The binder, an antibody Fv, covered a surface of ferrous iron transport protein A from Bacillota that took in an arginine-rich helix, the partly hydrophobic loop after it, neighbouring strands and both ends of the chain.

Target sequence: MELTALPIGESAIITGLKAKGSTRRRLLDLGMIPTTTVEAVRKSPAGDPVAYEVRGTIIALRSEESRLISVRQ

Starting design: VH: EVQLVQSGAEVKKPGESLKISCKGSGYTFEEYYVAWVRQMPGKGLEWMGMILPLLGFTRYSPSFQGQVTISADKSITTAYLQWSSLKASDTAMYYCARMDEEDGPWLDYWGQGTLVTVSS VL: DIVMTQTPLSSPVTLGQPASISCRSSQSLQDTEGNNYLSWLQQRPGQPPRLLIYKGSNRFSGVPDRFSGSGAGTDFTLKISRVEAEDVGVYYCMQTIQIPQTFGGGTKVEIK

A model of the two together, with the target as the first chain:
């Protein structure tokens, strides 16, 4: 599924990245590494972006970014 | 065209060191895992571990942790498998393979293999 | 570690006849959405392995449609509808749901 669909408070394993080129590089650099765990921590007051925890760091992603990250539960 | 080209066959004695290589081309090498797989003579396949060259991030099978070192040099698009002290039981064919993660993890392209023979 | 068990160990087949290979895993390879993290590989004599099937049933690019994968969870099957001479080799199942990734013991397909 896309990371965007992960409910707040739940965790998933990153299975892959749909992105190519500089976008793929950026997602990897942010710590969105396949085989690692991601947790959806909280929504912003507007509902987007969403805060995710990955590799011990909190990052905020908008739906345009999180839809490029494949996860599994 | 995605290609993985491995270094040539090796004949070694027990106790010698060895570093074999896997050169990737036709894709953005550093952004995809490279896995190493062992095949002992007449036997099946064993997953040894993998590296994401961009970050130097490695994962090892518990059976191979501490037995080999997996590394990469992204500037020359090359992954490595190395031993500090070879044993006769290291005699095997060694394959590298790329892990595709765009539609889930699997080993989609494989190198031709490197035969390592360790004998007295 | 997930143990992958293949049967049979050897499958002698008459040219043009079907072959069927079974793979059983010690744990489910299925995620909460029903995706199966099971691949099938072919290793022809003297060649490296190549990917045939991914996600249980998807043919990889360039793989002939006589190869099909089925099954879910812990039980998977690779079928070759009409065996050709070029299909001789060893077939492996492989799980990619967890680290370490693991393979079945292999099934040798040969022409009788």
């Amino acid at each position: 599924m896309e990371l965007t669909a992960l409910p707040i408070g739940e965790s998933a394993i990153i299975t892959g990245l749909k992105a190519k080129g500089s976008t793929r590089r950026r997602l990897l650099d942010l710590g969105m590494i396949p085989t690692t765990t991601v947790e959806a921590v909280r929504k912003s007051p507007a509902g987007d972006p969403v805060a995710y925890e990955v590799r011990g760091t909190i990052i905020a992603l908008r739906s345009e970014e999180s839809r490029l990250i494949s996860v599994r539960q | 065209e995605v290609q993985l080209v491995q270094s040539g066959a090796e004949v070694k004695k027990p106790g010698e060191s060895l570093k074999i290589s896997c050169k990737g081309s036709g894709y953005t090498f550093e952004e995809y895992y490279v896995a190493w797989v062992r095949q002992m003579p007449g036997k099946g396949l064993e997953w040894m571990g993998m590296i994401l060259p961009l970050l130097g991030f490695t994962r090892y099978s518990p059976s191979f942790q501490g037995q080999v070192t997996i590394s990469a040099d992204k500037s020359i698009t090359t992954a490595y498998l190395q031993w500090s002290s070879l044993k006769a039981s290291d005699t095997a064919m060694y394959y590298c393979a790329r892990m595709d993660e765009e539609d889930g993890p699997w080993l989609d392209y494989w190198g031709q293999g490197t035969l390592v023979t360790v004998s007295s | 570690d997930i143990v992958m068990t293949q049967t049979p160990l050897s499958s002698p087949v008459t040219l043009g006849q079907p072959a069927s290979i079974s793979c059983r895993s010690s744990q489910s390879l299925q995620d909460t959405e029903g995706n199966n993290y099971l691949s099938w590989l072919q290793q022809r004599p003297g060649q490296p392995p190549r990917l045939l099937i991914y996600k249980g049933s998807n043919r990889f690019s360039g793989v002939p449609d006589r190869f099909s994968g089925s099954g879910a969870g812990t039980d998977f099957t690779l079928k070759i509808s009409r065996v050709e001479a070029e299909d001789v080799g060893v077939y492996y199942c492989m799980q990619t749901i967890q680290i370490p990734q693991t393979f079945g013991g292999g099934t040798k397909v040969e022409i009788k």

All structures and outcomes here were computed, and no assay stood behind them. Numbering ran sequentially along each chain rather than by an antibody scheme, with binder residues marked VH or VL.

In the starting model, acidic residues of CDR-H1 faced R24 and R25 on the target's helix, hydrophobic residues of CDR-H2 gathered around target I33, and CDR-H3 paired with the backbone of target L17. VL lay over target M1, T15, R72 and Q73. Each mutant was ranked against the parent sequence, meaning the best design up to that point.

Changing Y to E at position 32 of VH left predicted affinity about the same. The CDR-H1 tyrosine had rested against target R24, and glutamate formed a salt bridge there instead. Meanwhile VH E31 lost its packing and backbone hydrogen bond with that arginine, so gain and loss may have cancelled. The substitution was not kept.

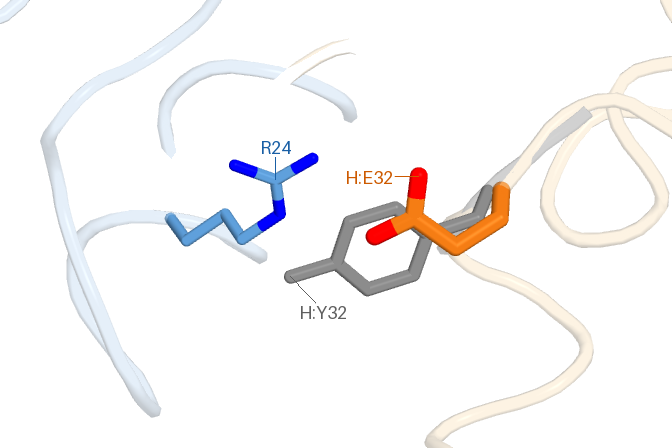
Y to E at position 32 of VH beside target R24, with the old side chain gray, the new one orange and the target blue. These views use one predicted model apiece and draw its polar contacts as dashes; some don't hold up in repeat predictions, and the text doesn't count them.

M to Y at position 50 of VH, in CDR-H2, was predicted to impair binding. Both side chains only grazed target T35, but the mutant lost the hydrogen bond from VH R59 to that threonine. The bulkier ring may have disturbed its neighbours, and methionine stayed.

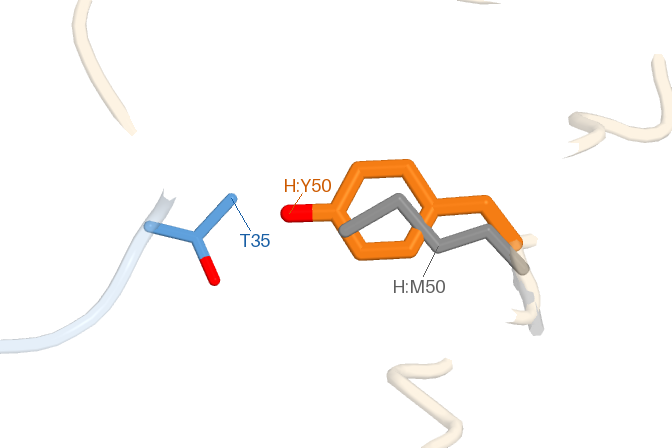
M to Y at position 50 of VH, with target T35.

With Y to V at position 37 of VL, predicted affinity fell sharply. This CDR-L1 tyrosine had lain against target T15 and R72, which valine was probably too short to span. The mutant could not be placed reliably on the target and was dropped.

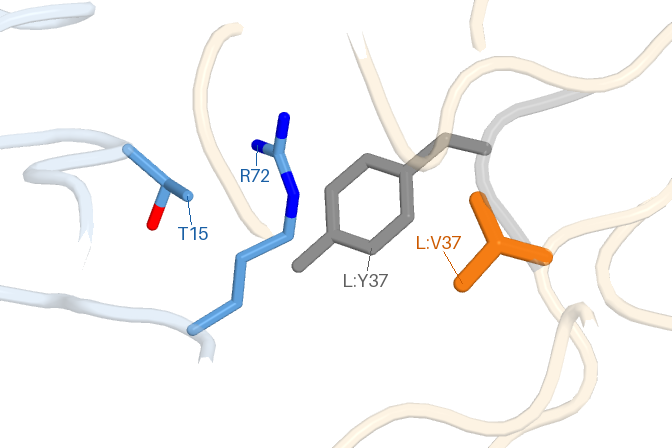
Y to V at position 37 of VL, with target T15 and R72.

Substituting Y to E at position 33 of VH had a strongly negative predicted effect. The CDR-H1 tyrosine had packed against target P34 and hydrogen-bonded to its backbone and to target T35. Glutamate hardly reached this stretch, and VH E31 lost some of its hold on the helix as well. The ring, which seemed to supply both a flat surface and a well-placed hydroxyl, was retained.

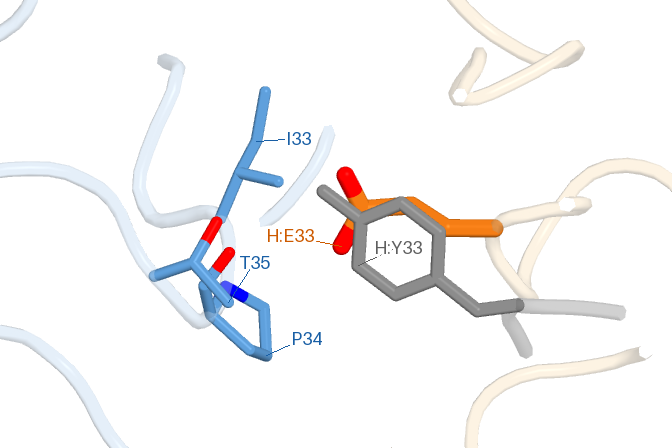
Y to E at position 33 of VH, with target I33, P34 and T35.

For E to W at position 31 of VH, predicted affinity fell. Tryptophan lay against target G21, R24 and L28, but gave up glutamate's salt bridges to R24 and R25 and the backbone hydrogen bond to R24. A large aromatic group apparently suited this charged patch poorly, and the parent sequence stood.

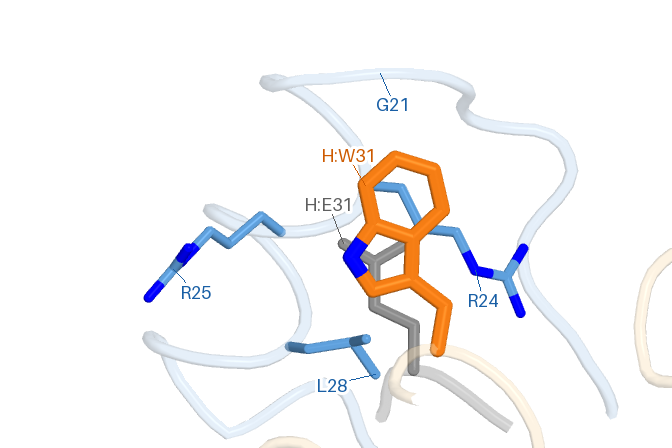
E to W at position 31 of VH, with target G21, R24, R25 and L28.

The mutant with I to F at position 97 of VL was predicted to improve binding, and it became the parent sequence. Both CDR-L3 residues packed against target R72 and hydrogen-bonded to it through their backbone, so the contacts alone did not explain the gain. One possibility was a cation–π attraction between the ring and the arginine.

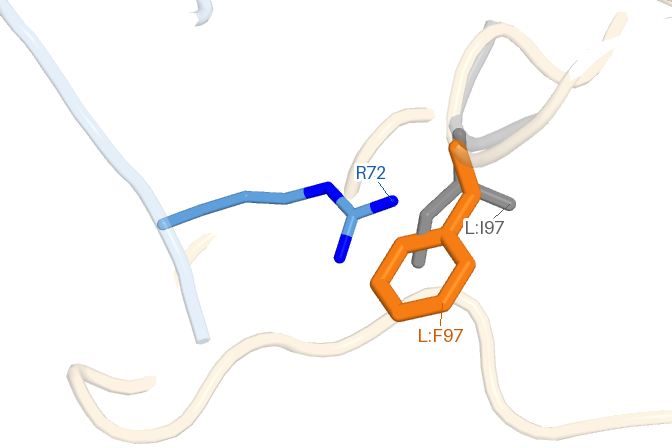
I to F at position 97 of VL, with target R72.

On this new background, Y to E at position 32 of VH was about neutral in its predicted effect and was not adopted. A salt bridge again replaced packing against target R24. The possible offsets were the lost backbone hydrogen bond from VH E31 to R24 and the lost contact between VH P105 and target T15.

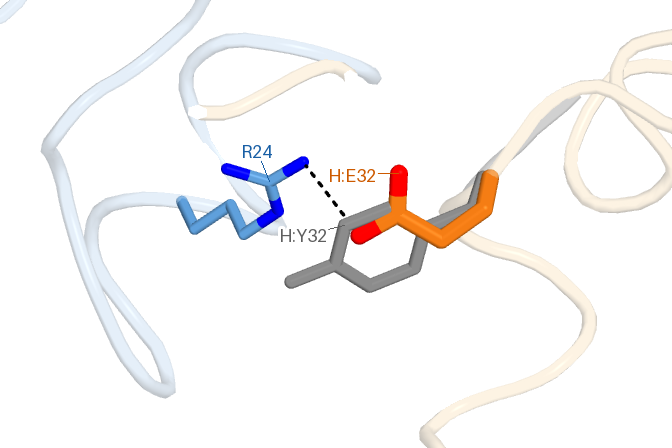
Y to E at position 32 of VH, with target R24.

E to N at position 31 of VH made little difference to predicted affinity. Yet asparagine held no stable contact with the target, whereas glutamate had bridged to both R24 and R25. The contacts did not account for this tolerance, which suggested that those salt bridges were dispensable. The parent sequence kept glutamate.

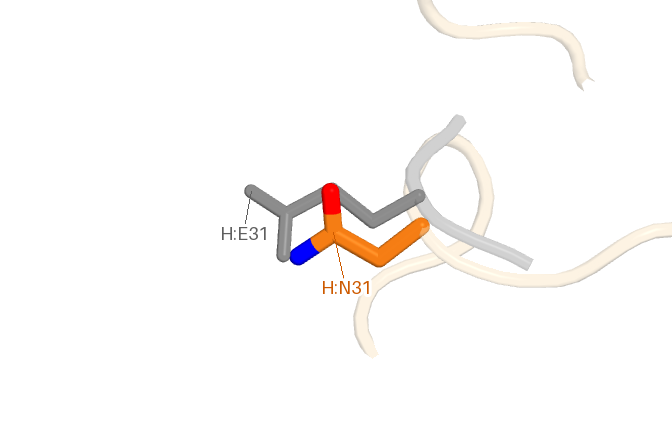
E to N at position 31 of VH, with the old binder laid onto the new pose and no target residue close enough to draw.

L to V at position 52 of VH was predicted to impair binding greatly. This CDR-H2 leucine had rested against target I33, and with valine the binder's position on the target became uncertain. The shorter, β-branched side chain may have left a gap in the hydrophobic cluster around that isoleucine. Leucine remained in the parent sequence.

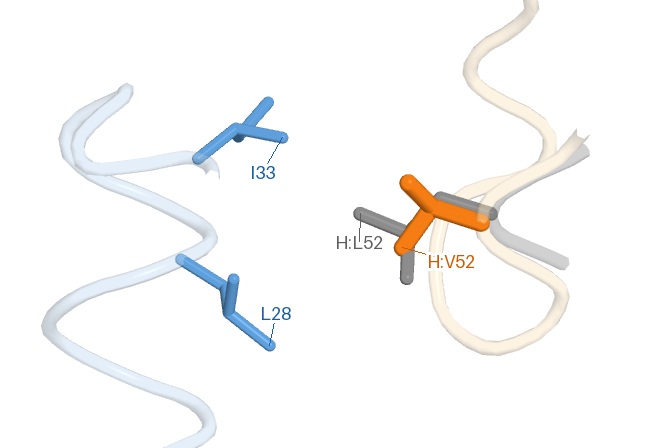
L to V at position 52 of VH, with target L28 and I33.

Changing L to S at position 54 of VH lowered predicted affinity. The CDR-H2 leucine had covered target R25 and L28, which serine only brushed, and VH E31 and Y32 also lost contacts with the helix. Leucine was retained, its nonpolar bulk probably helping to seat both loops.

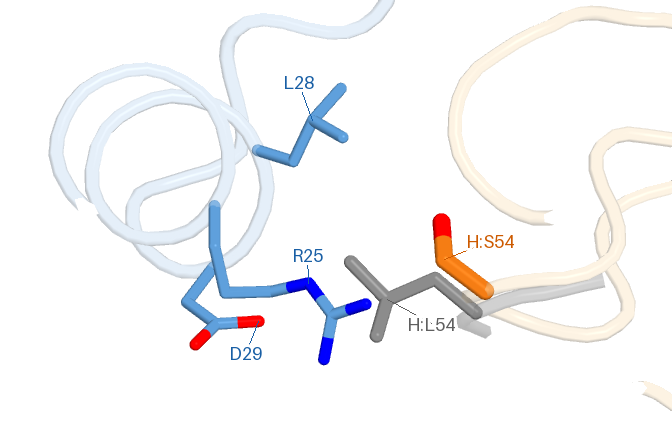
L to S at position 54 of VH, with target R25, L28 and D29.

When E to W at position 31 of VH was made alongside VL F97, predicted affinity fell steeply. Tryptophan touched target G21, R24, R25 and L28 without glutamate's salt bridges, and VH P105 came away from target T15. Since asparagine had been tolerated, bulk seemed a likelier cause than lost charge. The mutant was set aside.

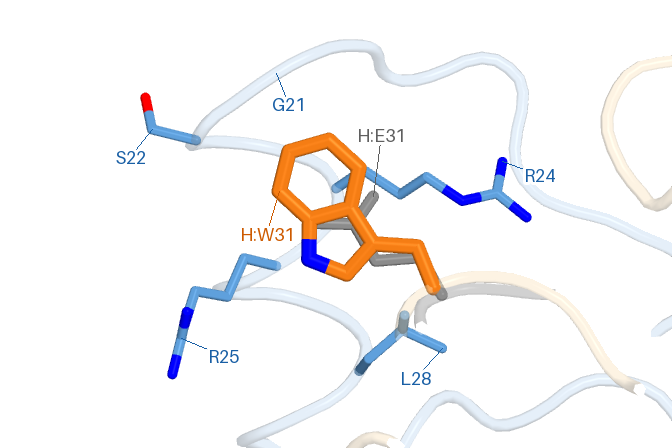
E to W at position 31 of VH, with target G21, S22, R24, R25 and L28.

F to V at position 97 of VL had a negative predicted effect. Valine preserved both the packing and the backbone hydrogen bond with target R72. Phenylalanine, which stayed, had now outranked two branched aliphatic residues, consistent with a broad aromatic face suiting this arginine.

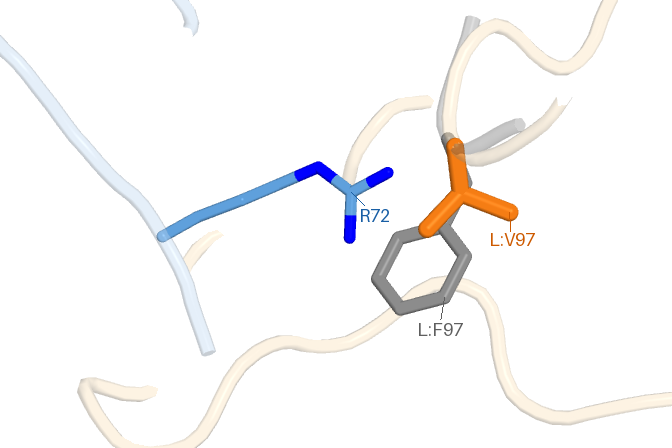
F to V at position 97 of VL, with target R72.

With F to V at position 57 of VH, predicted affinity rose. The CDR-H2 phenylalanine had touched target I33, T36 and R55, while valine touched only I33. Fewer contacts did not obviously explain a gain, though a smaller residue may have let the loop settle more comfortably. The substitution was carried forward.

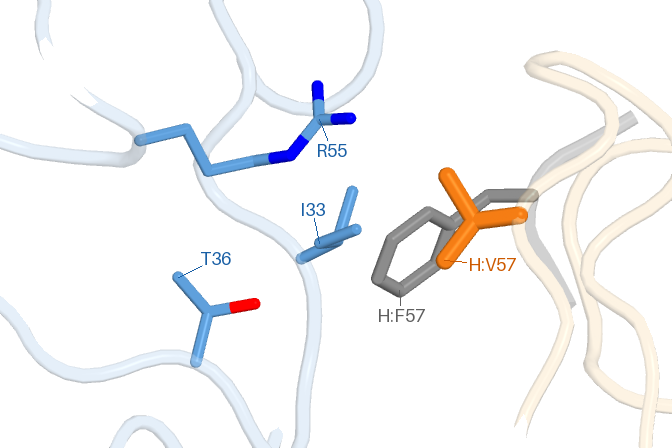
F to V at position 57 of VH, with target I33, T36 and R55.

E to D at position 31 of VH was predicted to impair binding severely and was rejected. The shorter acid kept the salt bridge to target R25 but not the one to R24. VH V57 also left target I33, and VL T32 lost its backbone hydrogen bond with target Q73. Given the asparagine result, the missing bridge was an incomplete explanation; holding R25 on a shorter tether may have pulled the binder out of position.

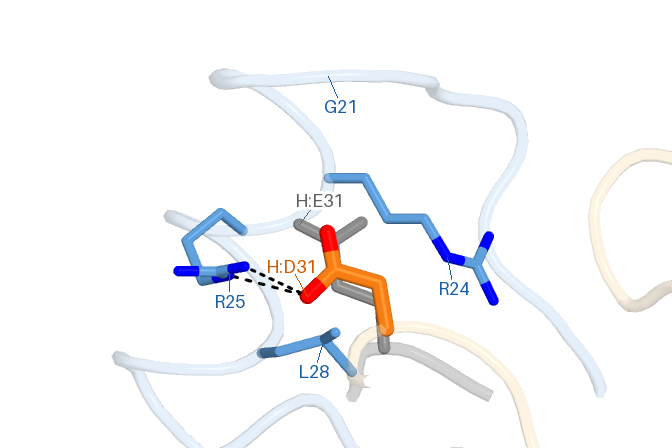
E to D at position 31 of VH, with target G21, R24, R25 and L28.

The substitution E to G at position 101 of VH had a positive predicted effect and entered the parent sequence. This CDR-H3 residue gave up a salt bridge to target R24 and packing against P34. It kept its backbone pairing with target L17 and gained a backbone hydrogen bond to R24, perhaps because glycine's small size and flexibility let the main chain approach.

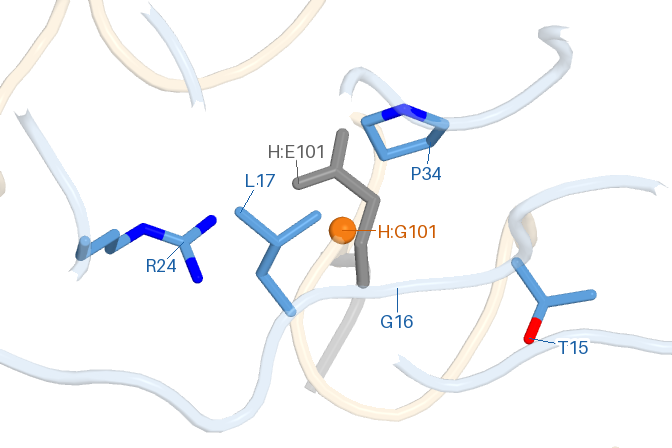
E to G at position 101 of VH, with target T15, G16, L17, R24 and P34.

With VH G101 in place, E to D at position 31 of VH lowered predicted affinity and was not kept. Aspartate traded the salt bridge to target R24 for a backbone hydrogen bond. VH V57 again lost target I33, and VH R59 lost its bond to the backbone of target T35, consistent with a shift spreading across the interface.

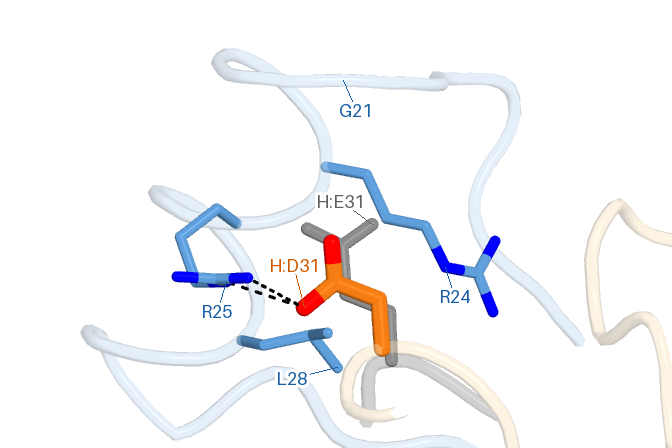
E to D at position 31 of VH, beside target G21, R24, R25 and L28.

The best design combined VL F97, VH V57 and VH G101. It ranked far above the start in predicted binding, and its interface was modelled with confidence.

Final design: VH: EVQLVQSGAEVKKPGESLKISCKGSGYTFEEYYVAWVRQMPGKGLEWMGMILPLLGVTRYSPSFQGQVTISADKSITTAYLQWSSLKASDTAMYYCARMDGEDGPWLDYWGQGTLVTVSS VL: DIVMTQTPLSSPVTLGQPASISCRSSQSLQDTEGNNYLSWLQQRPGQPPRLLIYKGSNRFSGVPDRFSGSGAGTDFTLKISRVEAEDVGVYYCMQTFQIPQTFGGGTKVEIK

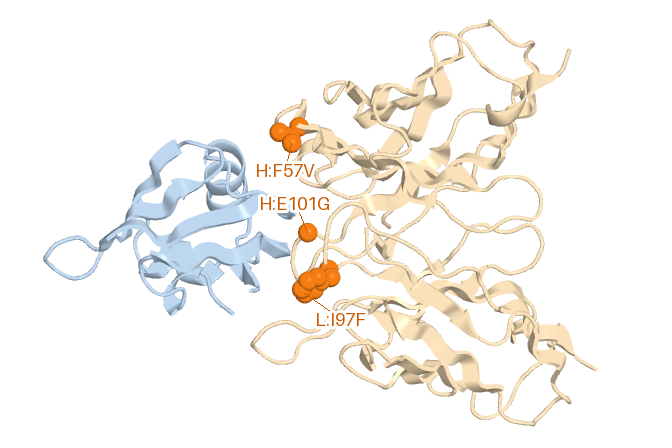
The final complex, with the target pale blue, the binder pale orange and the side chains that differ from the start as orange spheres.

Overall, the predictions favored aromatic residues at VH 33 against target P34, at VL 37 across target T15 and R72, and at VL 97 against R72. They favored leucine at VH 52 and VH 54, over target I33 and the helix respectively, but the smaller valine at VH 57 and glycine at VH 101, where the backbone made the contacts. Facing the helix arginines, VH 31 accepted glutamate or asparagine, and VH 32 tyrosine or glutamate. The choices to avoid were tryptophan or aspartate at VH 31, glutamate at VH 33, tyrosine at VH 50, and shortened side chains at VH 52, VH 54 or VL 37.